Q: What surface of the target does the binder cover?

A: A helical face of the bacterial large ribosomal subunit protein uL29, where hydrophobic side chains lie among lysines and arginines. The binder is a nanobody. All structures and outcomes here are predictions, with no measured affinities behind them.

Q: These are the starting sequences, each numbered sequentially rather than by an antibody scheme.

Target: MKASELRAKDVAALEQEVKDLLKAHFGLRMQKGTQQLGNTASLRLTRRDIARAKTILAEKKKGAAQ

Nanobody: QVQLVESGGGLVQPGGSLRLSCAASGSIDDIDIMGWYRQAPGEQRESVASMIEEDMTAYADSVKGRFTISRDNAKNTVALQMNSLKPEDTAVYYCHAFVFHHGEFDDYWGQGTQVTVSS

Computed backbone of the complex, before any changes:
Amino acid sequence: MKASELRAKDVAALEQEVKDLLKAHFGLRMQKGTQQLGNTASLRLTRRDIARAKTILAEKKKGAAQ
Amino acid sequence: QVQLVESGGGLVQPGGSLRLSCAASGSIDDIDIMGWYRQAPGEQRESVASMIEEDMTAYADSVKGRFTISRDNAKNTVALQMNSLKPEDTAVYYCHAFVFHHGEFDDYWGQGTQVTVSS
């Protein structure tokens, strides 16, 4: 998901997006742990997506607190 | 710098119980996933149980119904209650955390605690 799409979400929607991404990442970790995951690139990509989303969420919360 | 410290391992008879505990300390914005992995001699490290906040848990098939993961977010601790232990559960158990700090995620691991199930 592009940063511009994440920035367009309100705080509540972005919080839900972070939770959904964490659940997806968690599912991939369980597949990796059972050796069912053949391509580990998705672990790295979802990790990056979560970090981006959390950074943008923190920015929105700082702006809202003004 | 995040540190994970495990405790509660030991020697127990088959059918017995142990409770593992792990505390996270250091510079932490969020710990998004906490869990336990294990590694028996000659085997790869495998996921045992993991927890996202209070909402979602997952267990390896071999431990379902016998192990229970719990988390205290206020203390950044995770525990693993292990009941009905079998010789096959013998392994070094590692605490794991997926931690967000300074805009990045990192994986952190404890040094491990030995669990031995033997007559």

What does S50→R do, in the nanobody's CDR2?

A: It ranks worse than the start. S50 rests against the target's F26, whereas the arginine variant cannot be placed reliably on the target. A long, positive side chain may be unwelcome so near the target's R29.

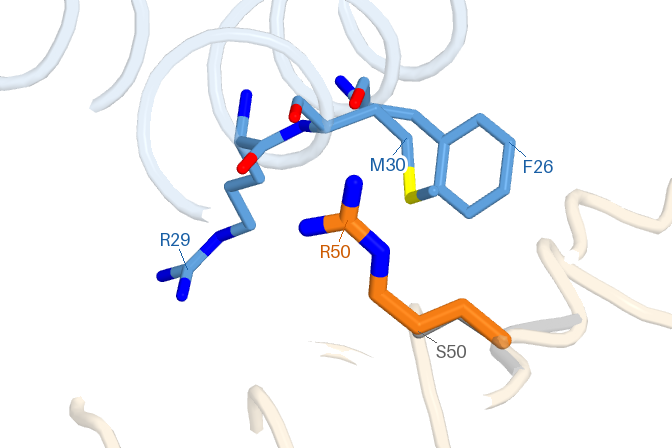
S50→R, laid onto the earlier design's pose near target F26, R29 and M30, with the old side chain gray, the new one orange and target residues blue. Dashes in these pictures mark polar contacts in a single prediction; the discussion ignores those that don't recur across predictions.

Q: How about F98→N + G103→D, in CDR3?

A: Predicted affinity decreases. F98 lies against the target's H25, R29 and R47, while G103 only grazes its A51 and T55. The variant has no dependable pose. Losing a broad aromatic surface is a plausible cause, but the two mutations cannot be separated.

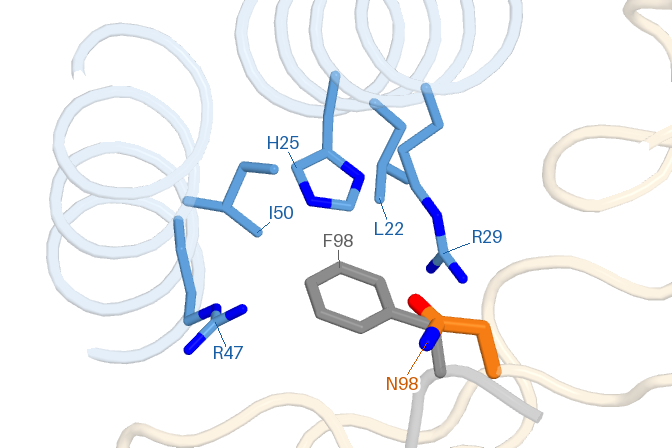
F98→N with target L22, H25, R29, R47 and I50.

Q: And G103→R?

A: The modelled interaction gets stronger, making this the best design so far. Where glycine hardly reaches the target, arginine settles against its T55. The benefit probably comes from the reach of the side chain, since no salt bridge appears.

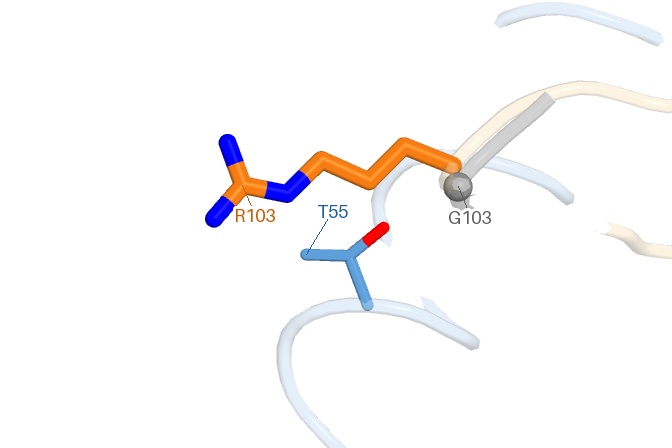
G103→R with target T55.

Q: What happens with D32→H + F100→G?

A: The variant ranks far worse. In CDR1, D32 touches the target's L22 and forms a salt bridge with K54; in CDR3, F100 covers the target's A51 and K54. The mutations remove a negative charge and a ring from around the same lysine, and the binder's placement becomes uncertain. Either or both could be responsible.

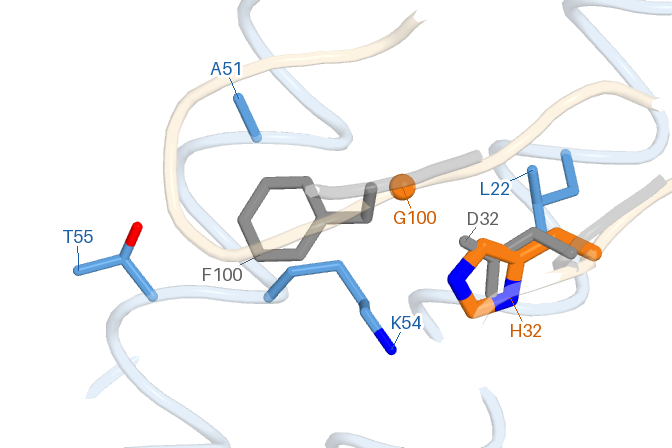
D32→H + F100→G with target L22, A51, K54 and T55.

Q: What does E53→L do in CDR2?

A: Predicted affinity increases, and the mutation is kept alongside R103. The glutamate has no lasting contact with the target, but leucine nestles against its K19 and L22, while the binder's I52 gives up touching L22. A lysine's stem is hydrocarbon, so those target residues likely offer a greasy patch that suits leucine.

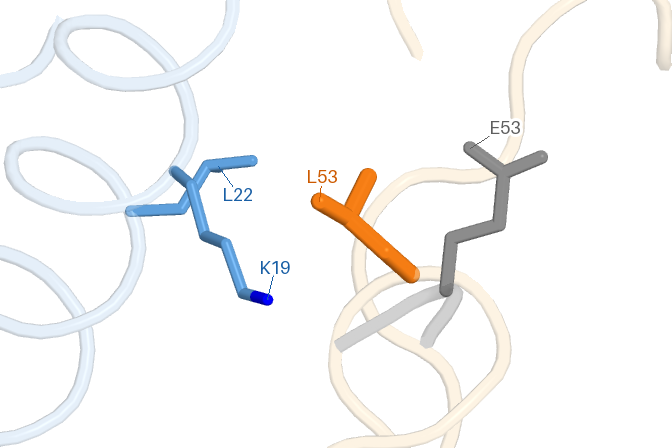
E53→L with target K19 and L22.

Q: How does S50→V fare?

A: It is expected to hurt. Valine meets the target's F26 just as serine does, and the binder's I52 regains the target's L22. These contacts do not explain the decline, and serine stays.

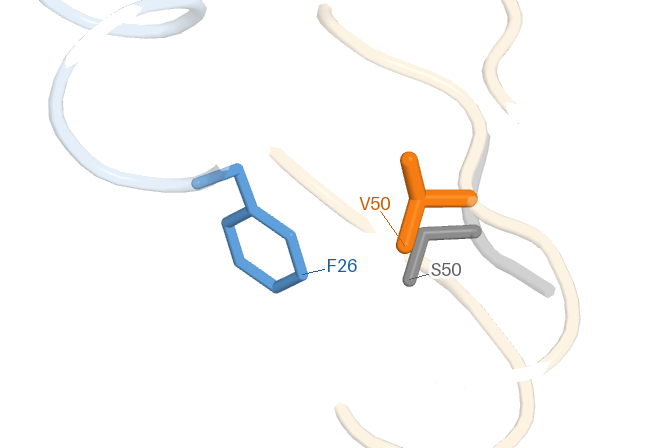
S50→V with target F26.

Q: And S50→M?

A: It is predicted to be harmless, with no real gain, so it is not adopted. Methionine reaches beyond the target's F26 to R29 and M30. Elsewhere, the binder's D30, S47 and I52 gain contacts while its D32, L53 and F98 lose some, and these shifts may cancel out. Length alone does not seem to be a problem here.

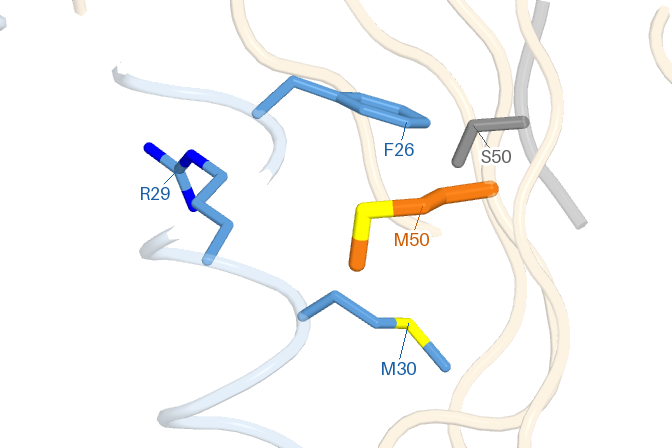
S50→M with target F26, R29 and M30.

Q: What about F100→L?

A: The modelled interaction gets weaker. Phenylalanine spans the target's A51 and K54, whereas leucine holds on only to K54. Both are hydrophobic, which suggests that the ring's size or flat shape matters. F100 is retained.

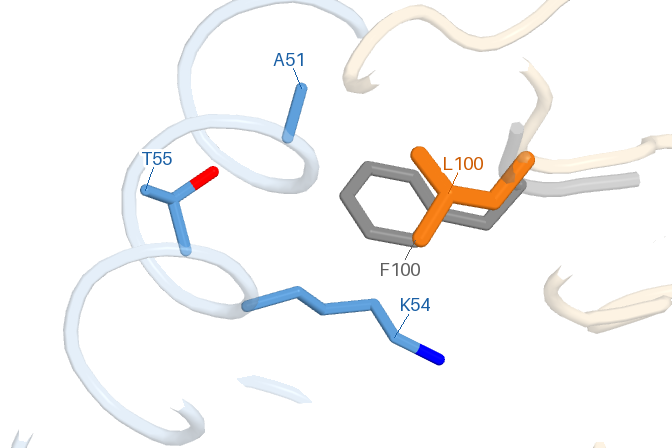
F100→L with target A51, K54 and T55.

Q: How does S50→T + F105→M compare?

A: It ranks better and becomes the best design so far. Threonine keeps serine's contact with the target's F26. In CDR3, methionine lies along the target's R47, I50, A51 and K54 as phenylalanine does, though without the backbone hydrogen bond to R47.

Elsewhere, the binder's D55 gains a salt bridge with the target's K19, and its D30 leans onto K54; its I33 and F100 lose touch with F26 and A51, respectively. Flexible methionine may let the interface settle differently, but neither mutation can be credited alone.

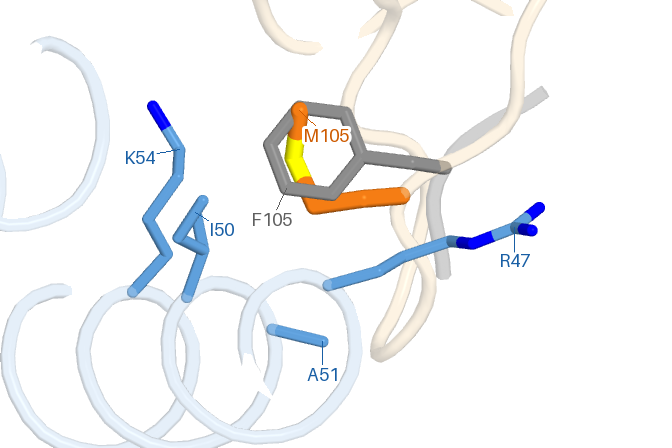
F105→M with target R47, I50, A51 and K54.

Q: What comes of D106→S + D107→E, in CDR3?

A: The pair is predicted to be harmful. D106 has a salt bridge with the target's R47, which serine cannot replace. Glutamate preserves D107's salt bridge with the target's R29, but the binder's H96 loses its hydrogen bond to that arginine. Either loss could matter, and both aspartates stay.

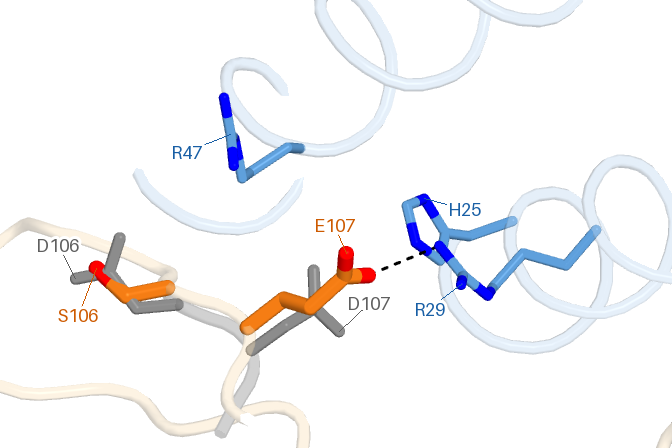
D106→S + D107→E with target H25, R29 and R47.

Q: And D55→S + D107→E?

A: Predicted affinity decreases. Serine gives up D55's salt bridge with the target's K19, although the binder's I52 picks up L22. E107 again pairs with the target's R29, and again H96 loses its hydrogen bond. The repetition suggests that the longer acid disturbs the arrangement around R29, but each variant also removes a salt bridge, so the cost of E107 itself is unknown.

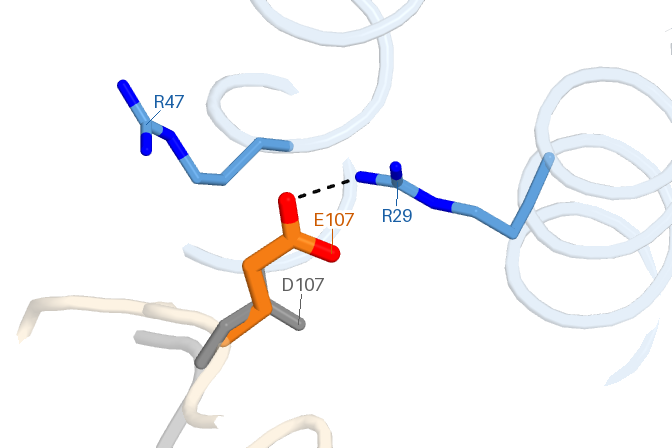
D107→E with target R29 and R47.

Q: What does D30→Y do in CDR1?

A: It ranks worse. Aspartate sits against the target's K54 and pairs with its charge, while tyrosine finds no consistent partner. The binder's M105 also loses K54. Gains elsewhere, including a salt bridge from framework E46 to the target's K32, apparently do not compensate.

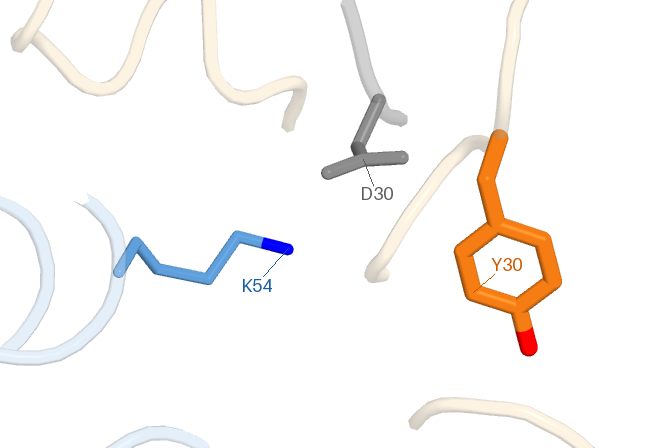
D30→Y with target K54.

Q: How about D30→S + A58→Y?

A: This pair is expected to help, and both mutations join the best design so far. Serine replaces the salt bridge to the target's K54 with a hydrogen bond, staying engaged where tyrosine does not. In CDR2, A58 touches only the target's F26 at this stage, whereas Y58 covers F26 and M30, natural partners for an aromatic ring. The binder's I52 also regains L22. Added hydrophobic coverage could explain the gain, though neither mutation is tested alone.

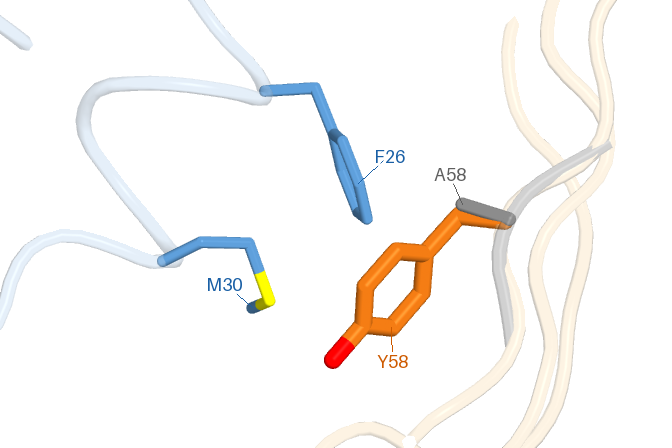
A58→Y with target F26 and M30.

Q: What is the effect of D32→W?

A: The modelled interaction gets much weaker. D32 fits against the target's L22 and K54 and forms a salt bridge with the lysine; with tryptophan, no trustworthy pose emerges. Together with the earlier variant carrying histidine here, this suggests a need for small size, negative charge or both.

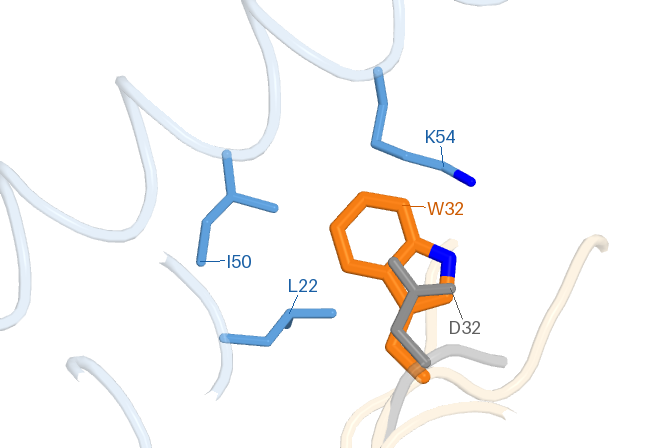
D32→W with target L22, I50 and K54.

Q: And D55→E?

A: Predicted affinity is essentially unchanged, so aspartate stays. Glutamate keeps the salt bridge with the target's K19 and also lies against its side chain. A flexible lysine can presumably accommodate either length of acid.

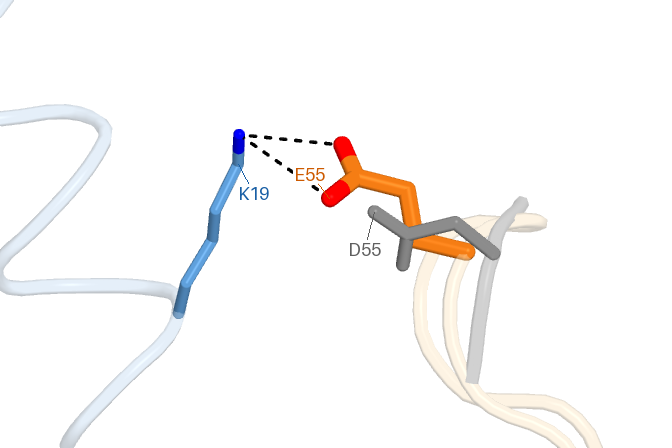
D55→E with target K19.

Q: What about T57→P, in CDR2?

A: It ranks about the same and is not carried forward. Neither threonine nor proline makes a persistent contact with the target, and the backbone appears to tolerate proline's rigidity.

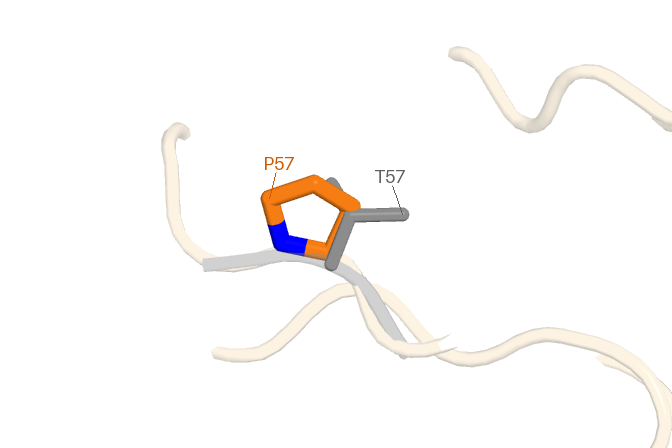
T57→P, with no target residue close enough to be drawn.

Q: Which design is best overall?

A: The one carrying D30→S + S50→T + E53→L + A58→Y + G103→R + F105→M. It ranks far better than the start, with moderate confidence in its predicted interface.

Final nanobody: QVQLVESGGGLVQPGGSLRLSCAASGSIDSIDIMGWYRQAPGEQRESVATMILEDMTYYADSVKGRFTISRDNAKNTVALQMNSLKPEDTAVYYCHAFVFHHREMDDYWGQGTQVTVSS

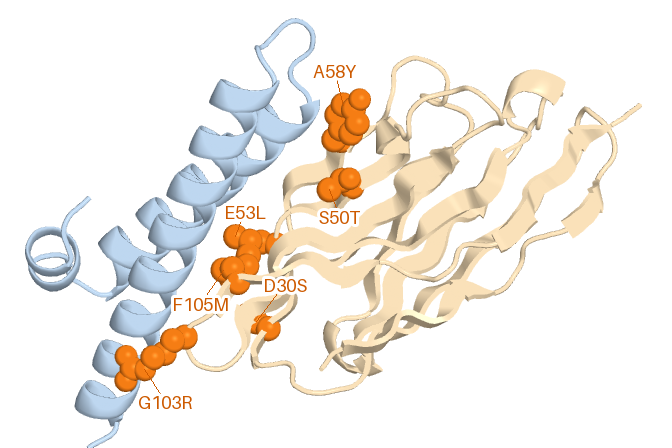
The whole final complex, with the target pale blue, the binder pale orange and side chains that differ from the start as orange spheres.

Q: What does this target want from a binder?

A: The predictions favor hydrophobic coverage of its helices, combined with well-placed acids. On the binder, I52, L53 and Y58 cover the patch around the target's L22, F26 and M30. The binder's F98 lies against H25 and R47, while its F100 and M105 crowd around K54. Leucine at binder position 53 and arginine at 103 have the clearest support, since each is predicted to help as a single mutation.

Among the charged contacts, the strongest case is for the binder's D32 facing the target's K54. The predictions also favor keeping D107 and H96 at the target's R29, and either acid at position 55 facing K19. D106 is best left alone, although its salt bridge with R47 is not evident in the final model. Position 30 suits a small polar residue that can bond to K54, and position 50 accepts serine, threonine or methionine.

In the binder, the predictions argue against bulky rings at 30 or 32, arginine or valine at 50, and shrinking F100. Less certainly, they also discourage making F98 polar or lengthening D107.